What a nanobody needs to bind a phage integrase SAM-like domain

The surface this nanobody covers is largely helical, with acidic side chains beside exposed aromatic and aliphatic ones. It belongs to a phage integrase SAM-like domain-containing protein from Anaerosalibacter massiliensis. All structures and outcomes here are a model's predictions, unverified by measurement.

Target sequence: MSKVSNINYDDLYFLYENDCKLRNISPITIKGYEFAHKKFKDFAGNNLKCEDITQDLISEYILHLKDNLKPQTVNSYIFKISPVIKYGEEINYKIKKYRDS

Starting nanobody: QVQLQESGGGLVQPGGSLRLSCAASGSDLNYDFPGWYRQVPGKERELVATILRDGTIVFADSARGRFTISRGNAKNTVYLQMNNLKPEDTAVYYCWSGKRDPDGPNTWGQGTQVTVSS

Predicted complex (target, then binder):
Amino acid sequence: MSKVSNINYDDLYFLYENDCKLRNISPITIKGYEFAHKKFKDFAGNNLKCEDITQDLISEYILHLKDNLKPQTVNSYIFKISPVIKYGEEINYKIKKYRDS
Amino acid sequence: QVQLQESGGGLVQPGGSLRLSCAASGSDLNYDFPGWYRQVPGKERELVATILRDGTIVFADSARGRFTISRGNAKNTVYLQMNNLKPEDTAVYYCWSGKRDPDGPNTWGQGTQVTVSS
């Protein structure tokens, strides 16, 4: 978690989306991720850092979505946040393990 | 709309250095995510390095401590400085420009071959 904390979530999503394309994930599936991401960005803002994605923020987002959406749709949007964070942890571990010297 | 052209590839001995350049041309030269990917034969294209919008640099683990990515003055050129090259760095290196347009394509260069002789 802390290793991805300073990364802008919207930027991380875009890198994740590109990784999905390179792994040949279907365009329909990618559109689903894109739509879910846009909903979260509209709620949380363009400047959200990964460290700001707390349990409290997720609870607020769930309540926000439930105002107009069925439970299955709410769950689908929430479920699509975790893979983005996990991708950031993977690249951050592999990429930013080097410390400034 | 945007065209990317790589240069600087070639044959180099282990331990050597190369600097790759990526020149962007066309009607939209504003990069959101300038970067470099590479493809080893038989493998999927993989991230080498990219510059995020806030200037944060992301490197692949294999590039850690050996490669540097930077922009040129006019932000239409991106460089990848590769030092202490190893045979496993042999690949085609692709310049990449990511855009935040929902309908915009990822833009790739044609690729430049880097060969590190063992």

Residues are numbered sequentially along each chain, not by an antibody scheme. Substitutions are always in the binder, and each variant is built on the best design so far and compared with it.

1. Is p.Arg53Lys/p.Asn106Gln good or bad for binding? Bad, the model predicts. In the starting design, Arg53 in CDR2 forms salt bridges with target Asp10 and Asp11, and Asn106 in CDR3 hydrogen-bonds to target Asn18. Both substitutions keep the general chemistry but alter its geometry, which may matter for polar contacts. The variant cannot be placed confidently, so its own contacts are unknown.

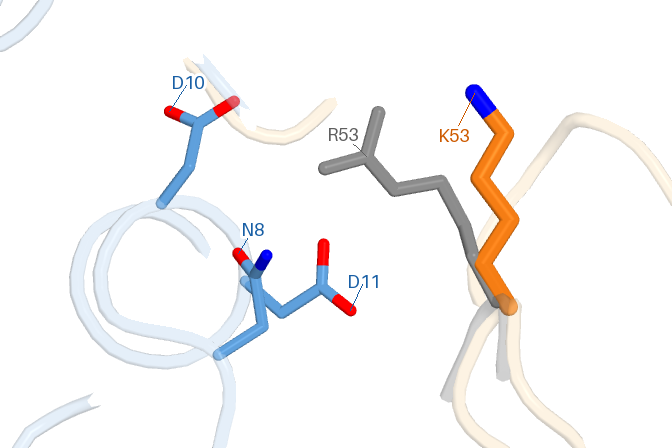
p.Arg53Lys laid onto the earlier pose near target Asp10 and Asp11, with the old side chain gray, the new one orange and target residues blue. Here and below, any dashes link polar atoms that lie close in one sampled model; only those that persist from model to model count as bonds in the text.

2. Should p.Arg100Phe/p.Asp103Arg bind worse than the best design so far? Yes, it is predicted to bind far worse. In CDR3, Arg100 makes a salt bridge and a backbone hydrogen bond with target Asp10, while Asp103 only grazes target Lys31. A phenyl ring can make neither bond, but with two substitutions and no reliable pose, the cause stays open.

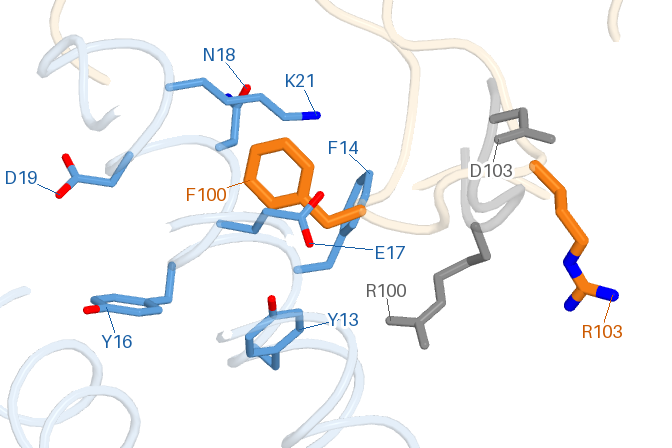
p.Arg100Phe/p.Asp103Arg laid onto the earlier pose, with target Tyr13, Phe14, Glu17 and Asn18.

3. Would p.Thr50Phe/p.Val58Ile/p.Gly98Glu/p.Pro102Gln leave binding unaffected? No, predicted binding drops steeply. In CDR2, Thr50 rests on target Leu15, and Val58 on target Ile91 and Ile95. The CDR3 residues Gly98 and Pro102 hardly reach the target. Larger side chains may crowd the hydrophobic contacts, though the model settles on no arrangement that could show it.

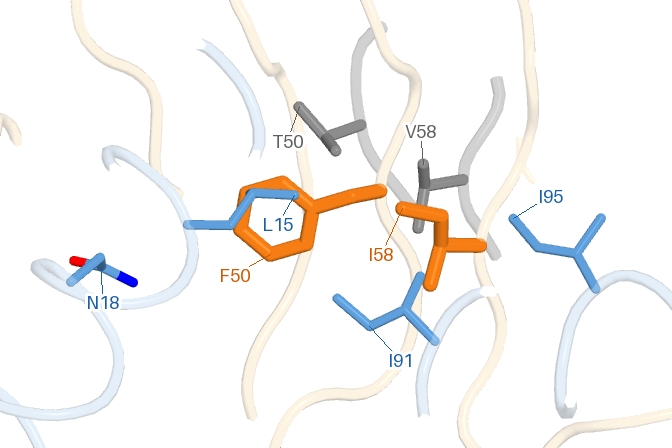
p.Val58Ile and p.Thr50Phe with target Leu15, Asn18, Ile91 and Ile95.

4. True or false: p.Phe59Gly/p.Asn106Gln and the best design so far bind about equally? False; the variant is predicted to bind better, and both substitutions are carried forward. Phe59 in CDR2 only brushes target Lys94, whereas Gly59 makes a backbone-to-backbone hydrogen bond with target Ile91. Removing the ring plausibly lets the main chains approach. Gln106 gives up the bond to target Asn18 and leans on Phe14. In the framework, Glu44 and Leu47 gain contacts with target Arg23 and Ile91 respectively, while Arg64 leaves target Tyr98. Gln106 also appears in variant 1, so it does not guarantee a gain.

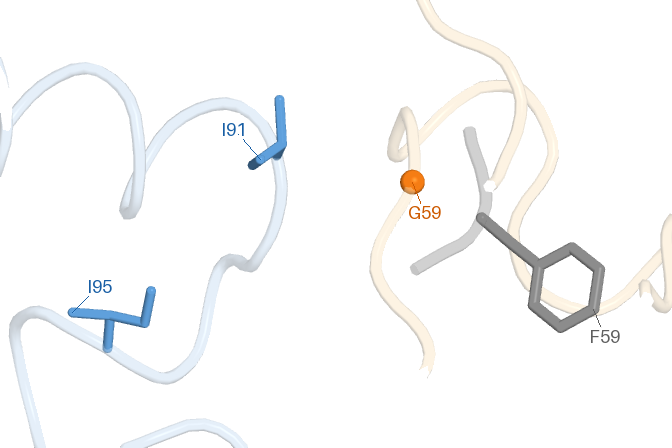
p.Phe59Gly with target Ile91 and Ile95.

5. Where does p.Gly59Phe/p.Arg100Lys stand against the best design so far? Behind it in predicted binding. The restored Phe59 lies against target Tyr98, but the binder shifts, and both the backbone bond and Leu47's contact with target Ile91 disappear. Lys100 keeps the salt bridge to target Asp10, so position 59 is the likelier cause.

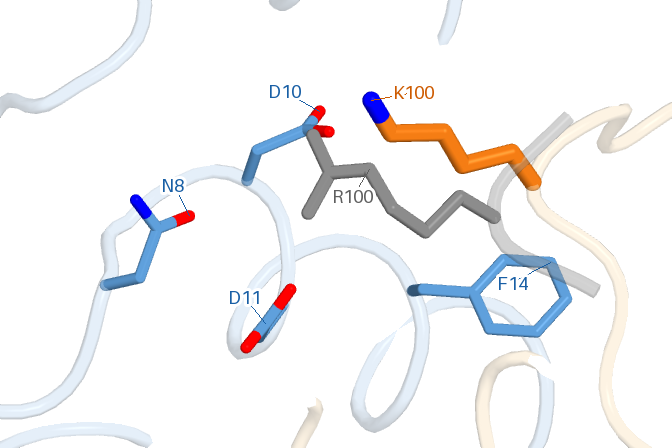
p.Arg100Lys with target Asn8, Asp10, Asp11 and Phe14.

6. Is p.Thr50Ser/p.Leu52Ile/p.Gly59Asp/p.Gly98Asn good or bad for binding? Very bad, by prediction. Thr50 and Leu52 both cover target Leu15; serine removes a methyl group from that cover, and isoleucine moves a branch. Side chains are also added at Gly59, which bonds to target Ile91, and Gly98, which skims target Phe14. No trustworthy pose emerges to separate these effects.

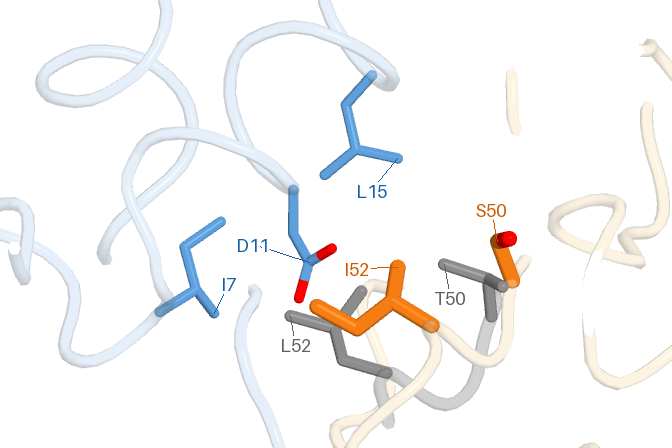
p.Leu52Ile and p.Thr50Ser with target Ile7, Asp11 and Leu15.

7. Should p.Gly59Phe/p.Gly98Val/p.Pro102Tyr/p.Gly104Arg bind worse than the best design so far? Yes, the model expects it to. In CDR3, Val98 and Arg104 gain packing against target Phe14, and Arg104 pairs with target Glu17; position 102 stays clear of the target. However, the binder moves, Gly59's backbone bond is gone, Leu47 leaves target Ile91, and Arg100 loses its salt bridge to target Asp10. These losses apparently outweigh the new contacts.

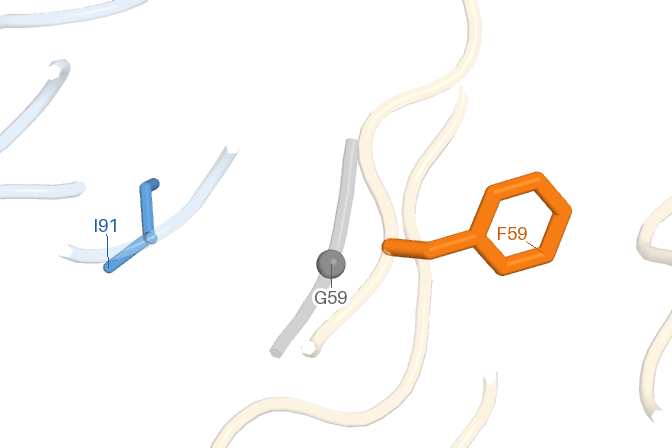
p.Gly59Phe with target Ile91.

8. Would p.Arg53Lys/p.Trp96Ile leave binding unaffected? No, computed binding falls sharply. Trp96 in CDR3 spans target Phe14 and Leu15, whereas the smaller Ile96 merely brushes target Leu22. Lys53 fails to keep Arg53's salt bridge to target Asp11. The binder repositions, gaining contacts from Asp101 and Pro102 but losing those of Tyr37, Glu44 and Leu47. The broad indole may help seat the interface, though its removal is not tested alone.

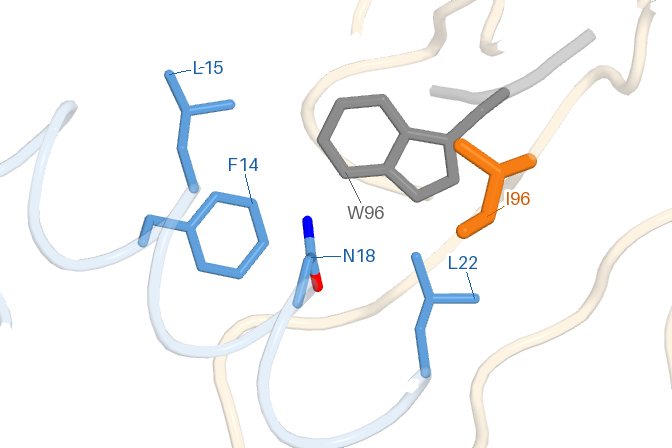
p.Trp96Ile with target Phe14, Leu15, Asn18 and Leu22.

9. True or false: p.Ile57Glu/p.Pro105Ala and the best design so far bind about equally? False; predicted binding improves, and both substitutions are kept. Neither original residue has a steady target contact. Glu57 in CDR2 now grazes target Met1 and Asn92, and Ala105 in CDR3 grazes target Phe14, too little to explain the gain. Neighbouring Gln106 trades its packing on target Phe14 for a hydrogen bond to Asn18, perhaps because removing proline relaxes the loop.

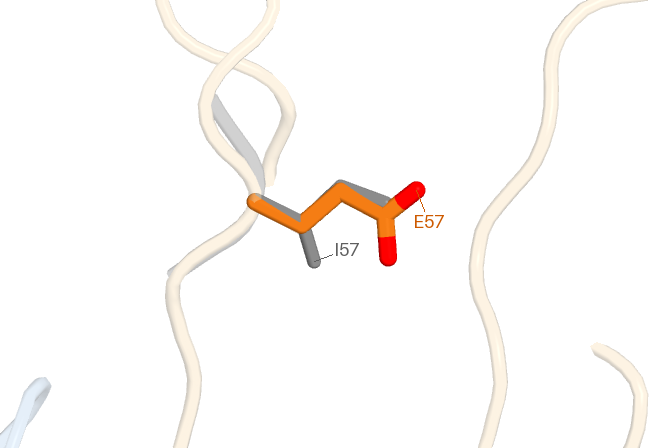
p.Ile57Glu, with no target residue close enough to be drawn.

10. Where does p.Asp54Gln/p.Gly104Leu stand against the best design so far? It is predicted to fall behind. In CDR2, Asp54 lies lightly against target Asn6 and Lys49, and neutral Gln54 just as lightly against target Asn8 and Asp11. Leu104 finds no lasting partner where glycine skimmed target Phe14. Val58 gains contact with target Ile7, but Gln106 loses its bond to target Asn18, which may contribute to the decline.

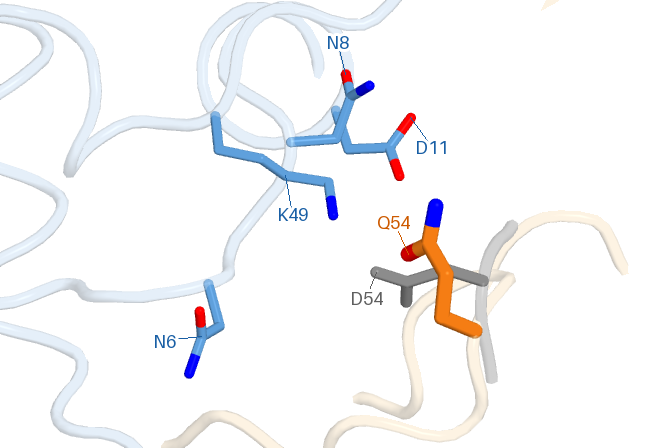
p.Asp54Gln with target Asn6, Asn8, Asp11 and Lys49.

11. Is p.Asn30Asp/p.Pro34Val/p.Arg100Lys/p.Gly104Arg good or bad for binding? Good, according to the model, and all four are carried forward. Lys100 pairs with both target Asp10 and Asp11, keeps the packing on Phe14, and avoids Arg100's closeness to the positive target Lys41. Arg104 lies on target Phe14 and reaches Glu17, suiting an aromatic ring with an acid beside it. Leu52 gains contact with target Asp11 as Arg53 loses its salt bridge there. CDR1 positions 30 and 34 make no steady contact before or after. Lys100 and Arg104 each occur in an earlier, lower-ranked variant carrying Phe59, so any benefit probably depends on context.

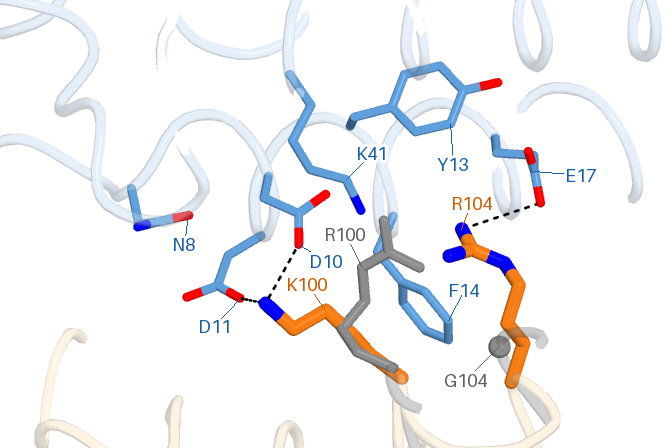
p.Arg100Lys and p.Gly104Arg with target Asp10, Asp11, Phe14, Glu17 and Lys41.

12. Should p.Phe33Met/p.Leu52Glu/p.Gly59Glu/p.Arg104Phe bind worse than the best design so far? Yes, far worse in the prediction. Met33 in CDR1 retains Phe33's contacts with target Asp11, Phe14 and Leu15, but Glu52 brings a negative charge up to that aspartate. Glu59 loses the backbone bond to target Ile91, and Phe104 touches target Glu17 without a salt bridge. The binder shifts, taking Thr50 off target Leu15 and Val58 off target Ile91. Repulsion and lost bonds could both contribute.

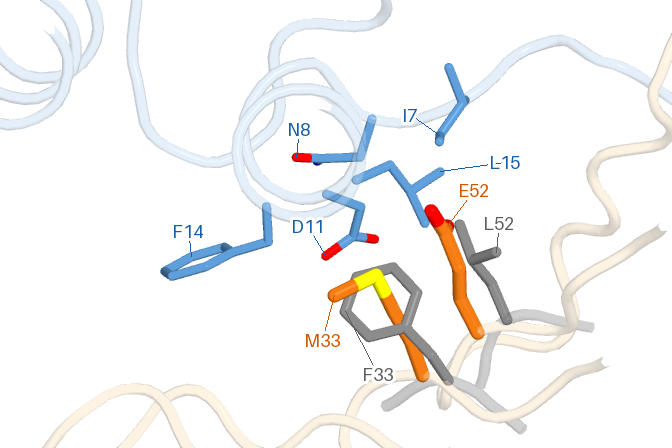
p.Phe33Met and p.Leu52Glu with target Ile7, Asp11, Phe14 and Leu15.

13. Would p.Leu52Val/p.Lys100Asp leave binding unaffected? Yes, predicted binding is essentially unchanged, and the best design so far stays. Val52 keeps leucine's contacts with target Ile7 and Asp11. Asp100 still touches target Phe14, but exchanges two salt bridges for a like charge near target Asp10. In the shifted pose, Arg53 takes over the pairing with target Asp10 and Asp11, which probably compensates.

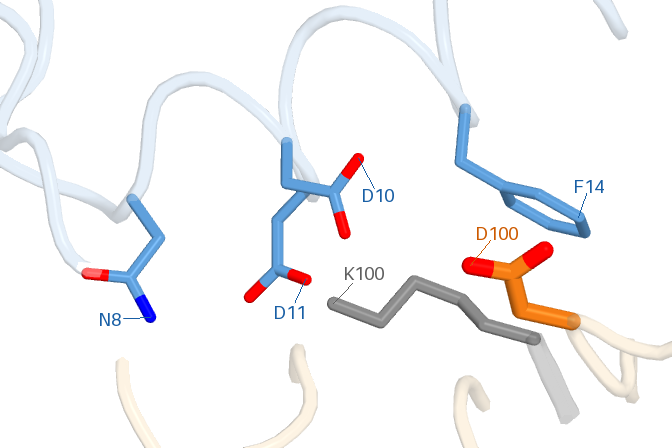
p.Lys100Asp with target Asn8, Asp10, Asp11 and Phe14.

14. True or false: p.Asp54Glu/p.Glu57Gly and the best design so far bind about equally? True, as modelled, and neither substitution is adopted. Asp54 by now has a salt bridge with target Lys49; the longer Glu54 loses it and sits near the negative target Asp11. Position 57 has no steady contact in either form. The contacts do not explain the tie, though they suggest this salt bridge is dispensable.

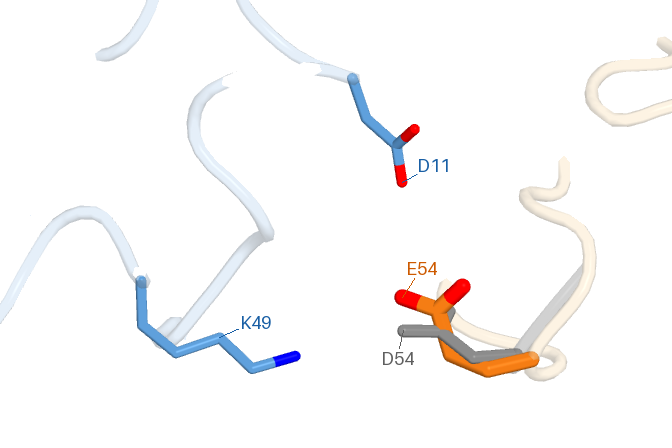
p.Asp54Glu with target Asp11 and Lys49.

15. Where does p.Phe33Asn/p.Gly59Arg/p.Gly98Tyr/p.Lys100Arg stand against the best design so far? Far behind, the model predicts, and its placement is uncertain. Asparagine replaces the ring covering target Asp11, Phe14 and Leu15, while bulky residues replace the glycines beside target Ile91 and Phe14. Arginine returns in place of the lysine pairing with target Asp10 and Asp11. Earlier leading designs carry Arg100, so the other three are likelier causes.

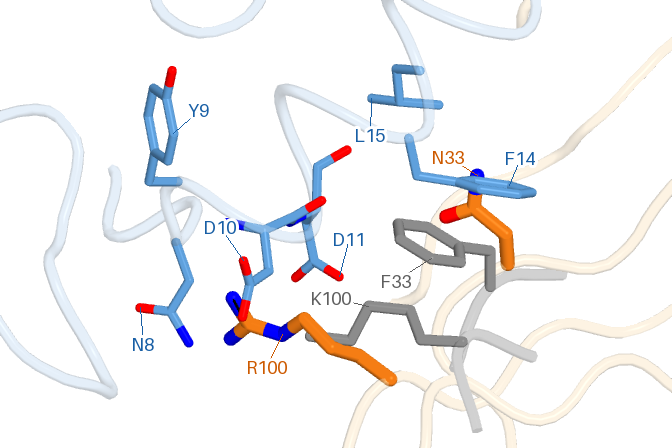
p.Lys100Arg and p.Phe33Asn with target Asp10, Asp11, Phe14 and Leu15.

16. Is p.Phe33His/p.Val58Glu good or bad for binding? Very bad, in the model's estimate. His33 keeps phenylalanine's contacts and adds a hydrogen bond to target Asp11. Glu58 gives up valine's packing on target Ile91 and Asn92, instead touching Ile7 and hydrogen-bonding to Ser5 and Asn92. The extra bonds presumably fail to repay the cost of stripping water from polar groups beside hydrophobic residues.

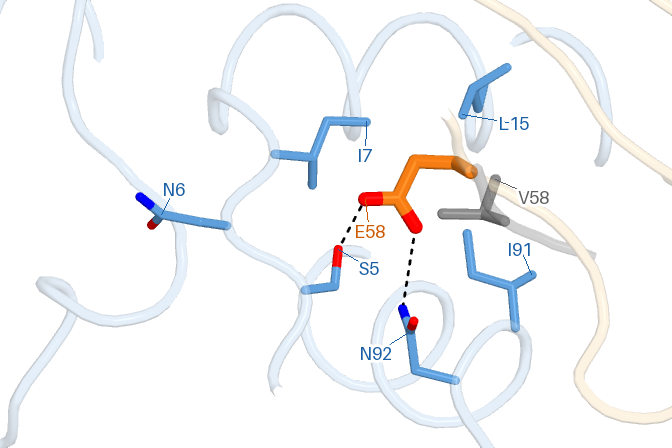
p.Val58Glu with target Ser5, Ile7, Ile91 and Asn92.

The best design overall is variant 11, which combines the substitutions of variants 4, 9 and 11. It has a confidently modelled interface and is predicted to bind far better than the starting nanobody.

Final sequence: QVQLQESGGGLVQPGGSLRLSCAASGSDLDYDFVGWYRQVPGKERELVATILRDGTEVGADSARGRFTISRGNAKNTVYLQMNNLKPEDTAVYYCWSGKKDPDRAQTWGQGTQVTVSS

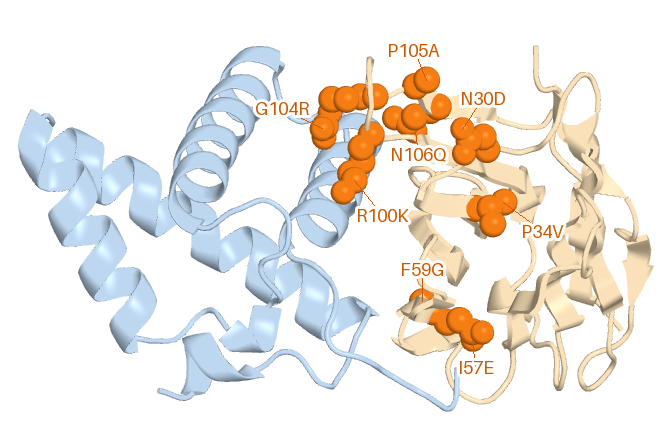
The final complex, with the target pale blue, the binder pale orange and side chains that differ from the start as orange spheres.

Although no substitution is tested alone, the predictions favor hydrophobic cover for target Phe14 and Leu15, supplied by the binder's aromatic Phe33 and Trp96 and compact Thr50. At target Ile91, they favor nonpolar Leu47 and Val58, with glycine at binder position 59 to allow the backbone hydrogen bond. The binder's framework residues Tyr37, Glu44, Arg45 and Trp108 surround target Leu22.

Around this core, the predictions favor a positive side chain for target Asp10 and Asp11, from either Lys100 or Arg53, and Arg104 lying across target Phe14 toward Glu17. Binder Tyr37 and Gln106 provide hydrogen bonds to target Asn18. Position 52 accepts leucine or valine, and positions 54 and 57 appear to have some latitude. The changes to avoid, on this evidence, are adding a side chain at 59, shrinking Trp96, replacing Phe33, and placing acids at 52 or 58, even when new hydrogen bonds come with them.